Mutations in a nanobody modeled against a Serratia RHS protein

The starting design was a 116-residue nanobody positioned against a loop and a helix of an RHS repeat-associated core domain-containing protein from Serratia. The target sequence may represent one domain of that protein.

Target: MGCYLTPDPIGLAGGENPYAYVKNPLAWIDPLGLVPCPFKFSNNFETKLKKHAQDIYETSRKLGVPVAKGDKEGMKNFILSIVNDGSNLANPKFPWNTIESTSAYVKGKAVVLVNNSTNEILTFLHKDRISSFLQEAIK

Starting design: EVQLQASGGGLVQAGGSLRLSCAASRSISSFNIMGWYRQAPGKQRELVASINRGGTINYPDSVKGRFAISRDNAENTVYLQMNSLKPEDTAVYYCNTAEDPTREFWGQGTQVTVSS

Structure prediction before any mutation:
Amino acid sequence: MGCYLTPDPIGLAGGENPYAYVKNPLAWIDPLGLVPCPFKFSNNFETKLKKHAQDIYETSRKLGVPVAKGDKEGMKNFILSIVNDGSNLANPKFPWNTIESTSAYVKGKAVVLVNNSTNEILTFLHKDRISSFLQEAIK
Amino acid sequence: EVQLQASGGGLVQAGGSLRLSCAASRSISSFNIMGWYRQAPGKQRELVASINRGGTINYPDSVKGRFAISRDNAENTVYLQMNSLKPEDTAVYYCNTAEDPTREFWGQGTQVTVSS
């Protein structure tokens, strides 16, 4: 049917555990019949992925899971691994730019911002190179 | 490069009001977020008000209902109206803007002193 968007499906049986939704849904009961919306890359971010490459290489290397240079799929998979793990959610809701509801995911030095209304990944940042407003948001 | 010029600080009795201004050297309508921080002696700098590009405003509970941030895009100026001032509001107040998630600019501080 439809999917639900983070961060406010908290009353749903599925919660923030992506493994609960990757299994056969008939093997367990979701009382609302909803599944989590997949994260997706905004068109702007995807076309500018090269711009974020150095931050991705530095942060992934520090986490012990280095992304090879030029490996676009590897970069996307690294980012998805961060946002698909709810324990990385540092701030479920803050305003940024023109967006009322943005979430921030943090793992090591990697910071990923998501538009909660669309589940689109907006940008990738290195934790040590962000503005004070964003530092406040992710602490 | 953006220059921010903060003004309007001073000495005021508890219960009084002050209005801070932050004039920017170029258009503020494109900045991701603008706001005010304060730092009292011996304390960490803290956010007291912010307004993002879309006009969404945030305050911490310590100032909510007493402080009001506003902006005038035509004058490239952000304001902080501070009412019902308390001695614990005594601090150096700084304006800050972030052009994007990584680029930010700070104004010089303006002292606010609230006497009991």
């Amino acid at each position: 049917m439809g999917c639900y968007l983070t961060p406010d499906p908290i009353g749903l049986a599925g919660g923030e555990n992506p493994y609960a939704y990757v299994k056969n849904p008939l093997a367990w009961i979701d009382p609302l019949g909803l599944v989590p919306c997949p994260f997706k890359f905004s068109n702007n971010f995807e076309t500018k992925l090269k711009k974020h490459a150095q931050d991705i290489y530095e942060t992934s290397r520090k986490l012990g899971v280095p992304v090879a240079k030029g490996d676009k799929e590897g970069m996307k998979n690294f980012i998805l691994s961060i946002v698909n793990d709810g324990s990385n959610l540092a701030n479920p809701k803050f305003p940024w730019n023109t967006i009322e509801s943005t979430s921030a995911y943090v793992k090591g030095k990697a910071v990923v911002l998501v538009n909660n209304s669309t589940n689109e990944i907006l940008t990738f940042l290195h934790k040590d190179r962000i503005s004070s407003f964003l530092q406040e948001a992710i602490k | 490069e953006v220059q921010l010029q903060a003004s309007g600080g001073g000495l005021v009795q508890a219960g009084g009001s002050l209005r801070l201004s932050c004039a920017a050297s170029r258009s503020i309508s494109s900045f991701n977020i603008m706001g005010w921080y304060r730092q009292a002696p011996g304390k960490q700098r803290e956010l007291v008000a912010s307004i993002n590009r879309g006009g969404t405003i945030n305050y911490p509970d310590s100032v909510k209902g007493r402080f009001a941030i506003s902006r005038d895009n035509a004058e490239n100026t952000v304001y902080l109206q501070m009412n019902s001032l308390k001695p614990e509001d005594t601090a150096v107040y700084y304006c800050n803007t972030a052009e994007d998630p990584t680029r930010e600019f700070w104004g010089q501080g303006t002292q606010v002193t609230v006497s009991s």

Residues are numbered sequentially along each chain, without an antibody numbering scheme. The binder's CDR1 and CDR2 faced the target loop around P95 to T98, while CDR3 residues P101 and E104 hydrogen-bonded to target S131 and S132, respectively. Binder I33, Y37, L47, S50 and N96 surrounded the ring of target F133. All structures and binding effects were computed, and none was tested experimentally. Each variant was compared with its parent, the best design up to that point.

The first variant, N52D with N58L in CDR2, left computed binding about the same. Binder N52 had hydrogen-bonded to the backbone of target N97, whereas aspartate rested against target T98. Position 58, previously without a stable contact, placed its leucine on target F94. The new hydrophobic contact may have offset the lost hydrogen bond. The starting design remained the parent.

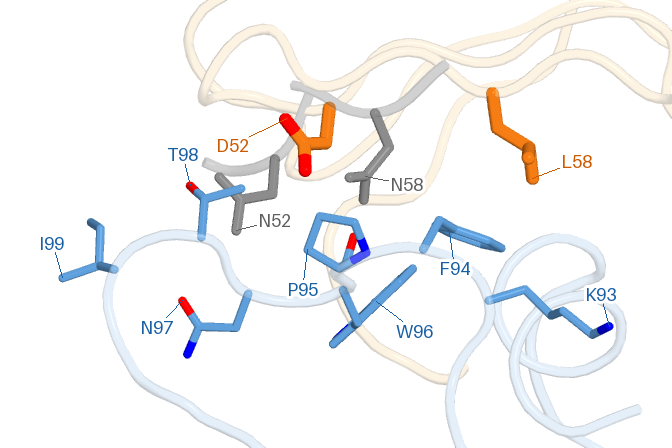
N52D and N58L beside target K93 to I99, with old side chains gray, new ones orange and target residues blue. Only one of the repeated predictions is pictured each time, with dashes for its possible hydrogen bonds; only those that persist from model to model count as bonds in the text.

With N32D and I33N in CDR1, computed binding went up. Binder N32 had lain against target N97, which the aspartate only grazed. Asparagine at 33 preserved the isoleucine's contacts with target W96 and F133 and added a hydrogen bond to the W96 backbone. Binder R53 also gained a hydrogen bond to target T98, although P101 lost one to target S131. A polar side chain may suit position 33 because it can reach the loop's backbone, but neither mutation was tested alone. Both were carried forward.

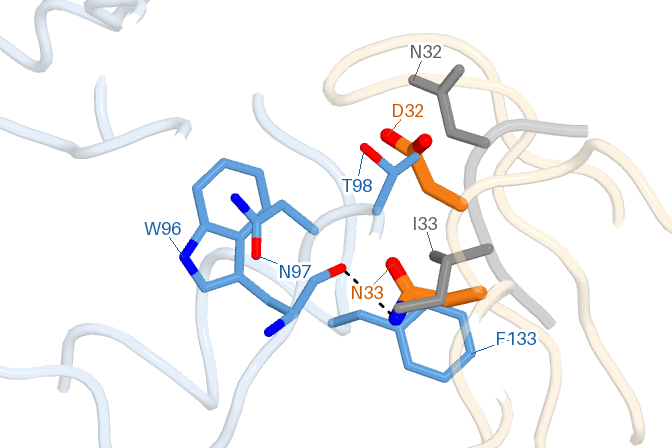
N32D and I33N with target W96, N97, T98 and F133.

Combining R53Y in CDR2 with N96Q in CDR3 made the nanobody much less likely to bind, by the model. In the parent, R53 had packed against and hydrogen-bonded to target T98, and binder N96 had touched target F133. The variant could not be placed reliably on the target. Replacing a flexible arginine with a rigid ring, or lengthening a side chain beside F133, could each have been responsible. The pair was discarded.

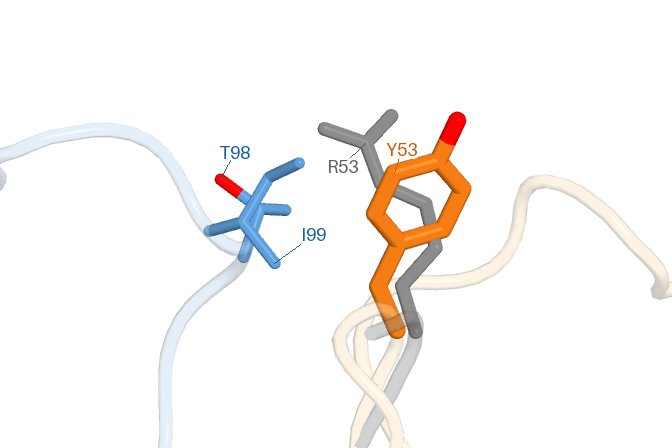
R53Y near target T98 and I99, with the variant superimposed on the parent's pose.

The variant carrying T56P in CDR2 and D100E in CDR3 was expected to be a much weaker binder and was dropped. Proline touched target P95 as threonine had, and position 100 stayed at the fringe of target S131. However, the hydrogen bonds from binder N33 to target W96 and from binder R53 to target T98 disappeared. Proline restricts the backbone and may have shifted CDR2, although a contribution from D100E could not be excluded.

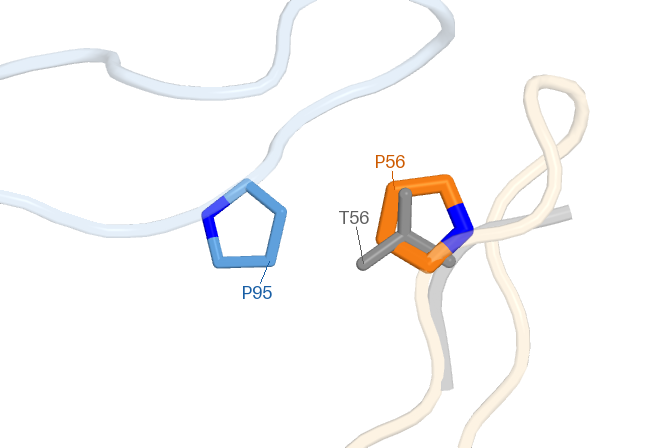
T56P beside target P95, with the parent superimposed on the variant's pose.

N58W in CDR2 and E104D in CDR3 together gave a design expected to be a stronger binder. Binder N58 had contacted target F94 in this parent, while tryptophan only brushed target P95. The shorter acid at 104 kept both hydrogen bonds to target S132, with less packing. Elsewhere, binder D32 gained a hydrogen bond to target N97 and binder N52 gained one to the backbone of target I99, while binder N33 and Y37 each lost one. The mutated residues' own contacts did not explain the gain, which may have reflected a resettling against the target loop. This variant became the parent.

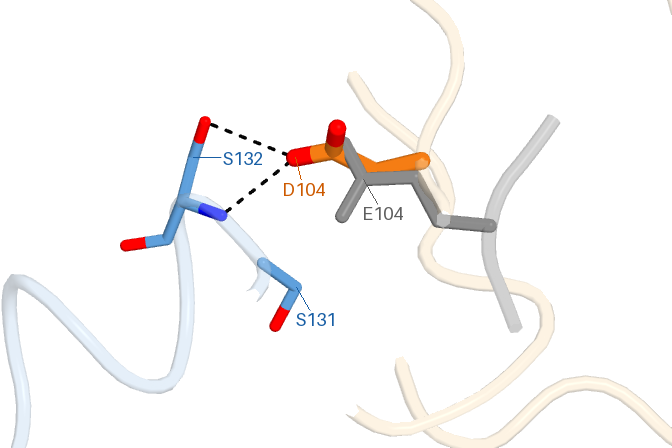
E104D with target S131 and S132.

Computed binding went down sharply when N96W and D100G were introduced into CDR3. Binder N96 had been at the edge of target S132, and tryptophan reached target F133. Glycine gave up the marginal contact with target S131. Binder Y37 lost its hydrogen bond to the F133 backbone, and binder L47 lost contact with target E136. The large ring may have pushed the framework off the helix, or glycine may have loosened CDR3. Neither mutation was kept.

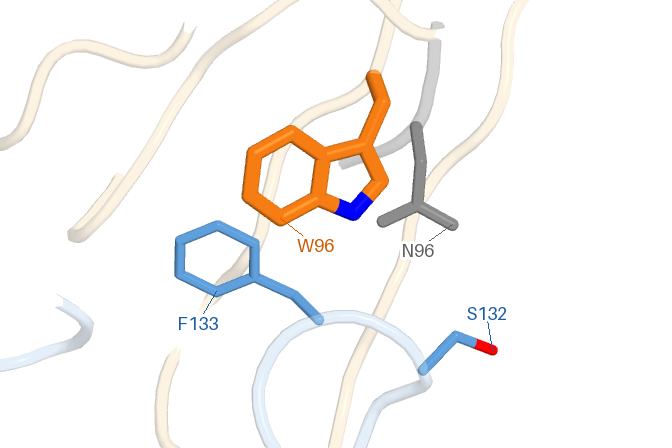
N96W beside target S132 and F133.

T56S in CDR2 with D104N in CDR3 was less likely to bind, by the model, so the parent stood. Serine still met target P95, and asparagine preserved the contact with target S131 and both hydrogen bonds to target S132. The pair removed a methyl group and a negative charge, but the unchanged contacts offered no explanation for the decline.

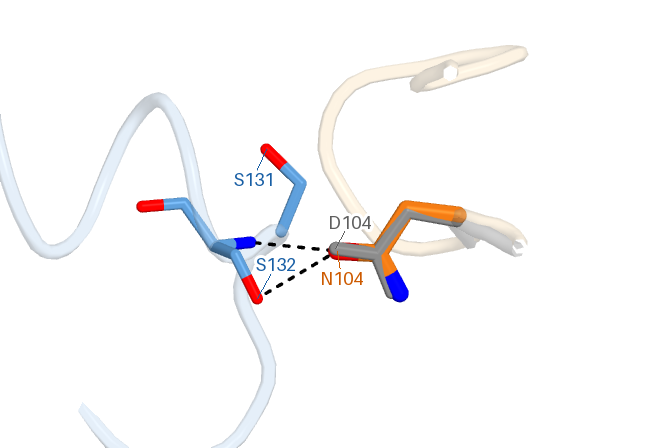
D104N with target S131 and S132.

The CDR1 mutations D32S and N33G produced a large drop in computed binding. Binder D32 had hydrogen-bonded to target N97, whereas serine lay against target F133, and glycine retained little of N33's contact with that ring. Binder Y37 and L47 lost interactions with F133, while L47 and W58 moved onto target F94 and K93, respectively. This suggested that the nanobody had slid after both side chains were shortened. The variant was set aside.

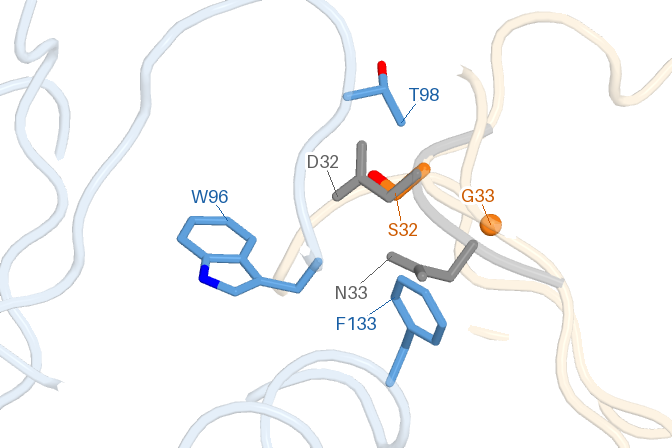
D32S and N33G near target W96, T98 and F133, with the parent superimposed on the variant's pose.

M34T in CDR1, paired with the reversion D104E, made the nanobody more likely to bind, by the model. Neither methionine nor threonine at 34 had a stable target contact. Glutamate kept the hydrogen bonds to target S132 and restored packing against it, and binder D32 gained contact with target W96. The longer acid may have fitted the helix better, or threonine may have adjusted CDR1 indirectly. Both mutations passed into the new parent.

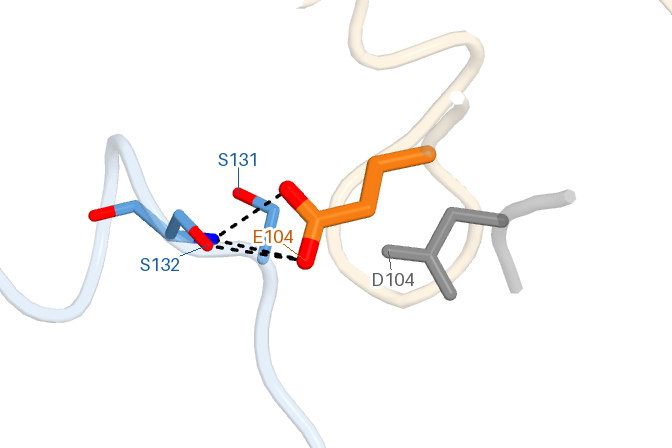
D104E with target S131 and S132.

With S50R in CDR2 and A98Y in CDR3, the design was expected to be a far weaker binder. Binder S50 had sat against target F133, and binder A98 had just reached target S131. No reliable binding pose emerged. Both mutations put a large side chain in place of a small one, so crowding was a plausible cause. The parent was retained.

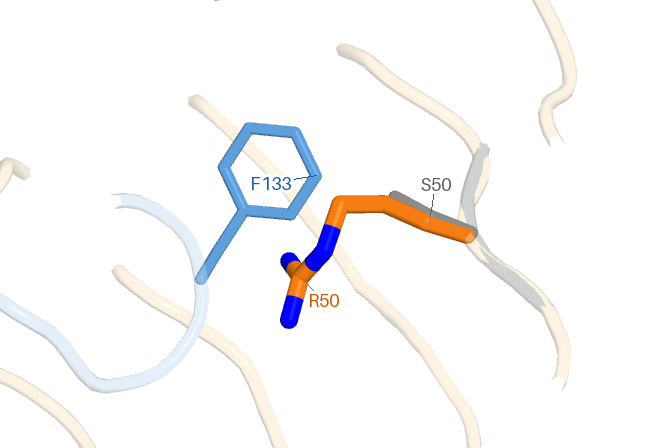
S50R near target F133, with the variant superimposed on the parent's pose.

Computed binding also went down steeply for N33I in CDR1 with P101L in CDR3, and the pair was rejected. Isoleucine extended position 33's contacts from target F133 to F94 and W96. Leucine at 101 kept the proline's contacts with target W96 and L125 and its backbone hydrogen bond to target S131, but exchanged target L134 for L113. Meanwhile, binder D32 lost its hydrogen bonds to target W96 and N97. The added hydrophobic contact apparently did not compensate for those bonds or for the loss of proline's rigidity.

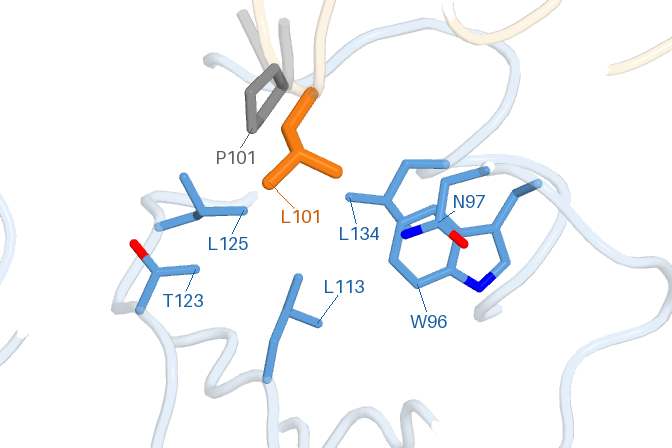
P101L among target W96, L113, L125 and L134.

A variant with N52M in CDR2 and E104N in CDR3 was about as likely to bind as the parent, by the model. Methionine gave up N52's hydrogen bonds to the backbone of target N97 and I99, but still touched target P95 and W96 and reached F133. Asparagine at 104 kept both hydrogen bonds to target S132, suggesting that these did not require a charge. Hydrophobic packing at 52 may have replaced the lost polar contacts. The parent was unchanged.

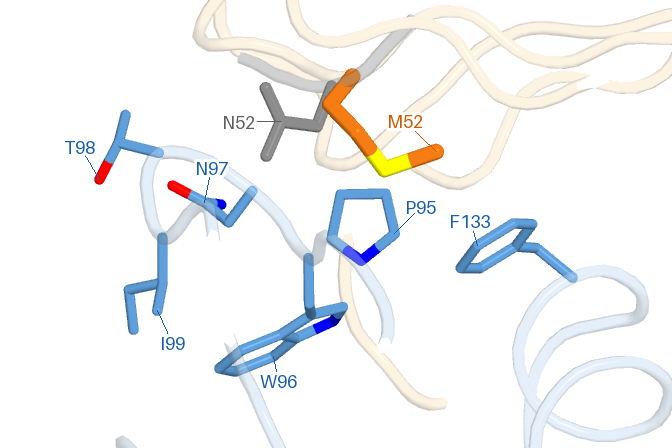
N52M beside target P95 to I99 and F133.

N52Y in CDR2 with A98L in CDR3 left the nanobody far less likely to bind, by the model. Binder N52 had nestled against the target loop and binder A98 had bordered target S131, but the variant had no dependable pose. Tyrosine may have been too bulky where aspartate and flexible methionine had been accommodated, or leucine may have crowded position 98. Neither was carried forward.

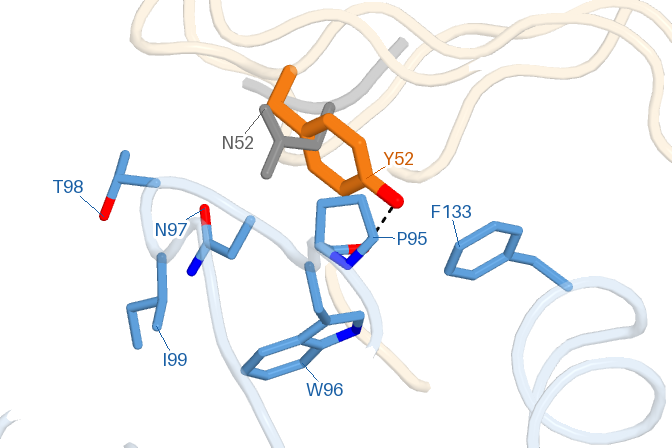
N52Y near target P95 to I99 and F133, with the variant superimposed on the parent's pose.

The CDR2 pair S50W and G54H was expected to give a much weaker binder. Tryptophan touched target F94 and P95 in addition to the serine's partner, F133. Binder G54 had formed a backbone hydrogen bond with target N97, whereas histidine bonded to the backbone of target T98. Binder D32 also shifted from target W96 and N97 toward T98. Despite new hydrogen bonds from binder N33 and Y37, the added bulk appeared to displace the nanobody along the loop. The variant was discarded.

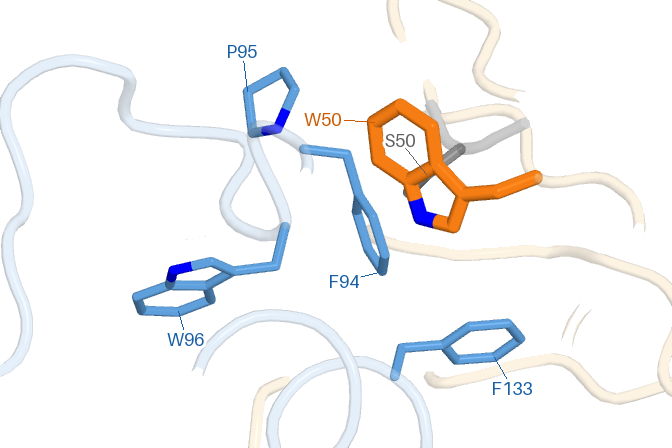
S50W with target F94, P95, W96 and F133.

For N33Y in CDR1 with E104L in CDR3, computed binding went down by a wide margin. Binder N33 had rested on target F133, and E104 had hydrogen-bonded to target S132. The model found no convincing pose for the variant. Leucine cannot form side-chain hydrogen bonds, and tyrosine may not have fitted beside F133, but the two effects could not be separated. The parent was kept.

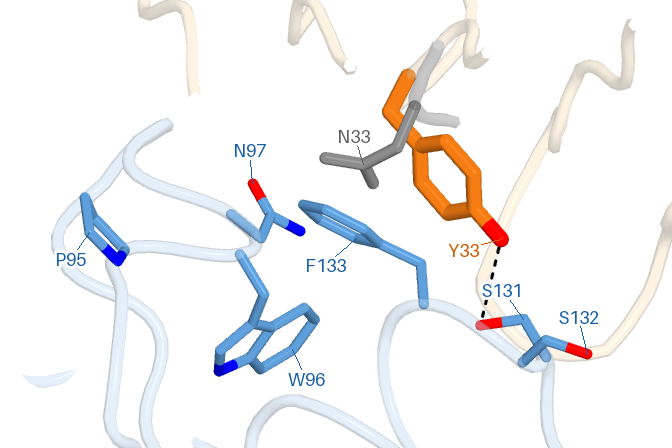
N33Y near target W96, N97 and S131 to F133, with the variant superimposed on the parent's pose.

The best design overall was the one obtained with M34T and D104E. It differed from the start by N32D, I33N, M34T and N58W, had a confidently modeled interface, and was expected to be a much stronger binder.

Final design: EVQLQASGGGLVQAGGSLRLSCAASRSISSFDNTGWYRQAPGKQRELVASINRGGTIWYPDSVKGRFAISRDNAENTVYLQMNSLKPEDTAVYYCNTAEDPTREFWGQGTQVTVSS

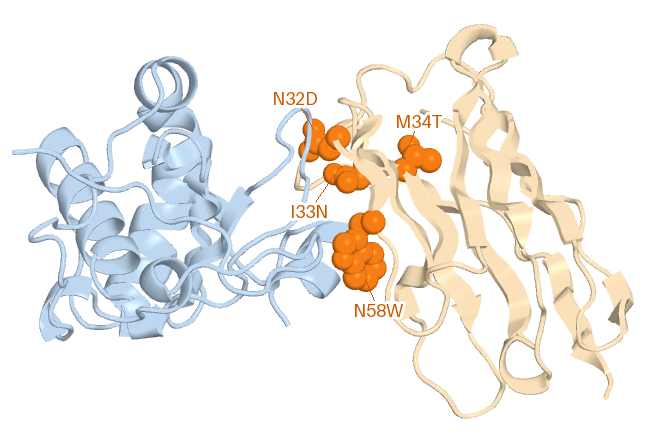
The final complex, with the target pale blue, the binder pale orange and side chains that differ from the start shown as orange spheres.

The predictions favored a binder that held both the target's P95 to I99 loop and its S131 to F133 segment. At the loop, they favored compact polar side chains at binder 32 and 33, with D32 hydrogen-bonding to target W96 and N97, supported by the backbones of binder R53 and G54. Position 52 accepted asparagine, aspartate or methionine, and binder T56 and W58 covered target P95. At the other segment, binder N33, L47 and a small S50 enclosed target F133, while Y37 bonded to its backbone. Binder P101 packed against target W96, L125 and L134, and position 104 suited a hydrogen-bonding partner for target S132, with glutamate in the best design.

The predictions disfavored variants with larger side chains at binder 50, 54, 96 or 98, tyrosine at 33, 52 or 53, proline at 56, leucine at 101 or 104, or shortened side chains at both 32 and 33. Because every variant carried two mutations, these preferences remained inferences from pairs.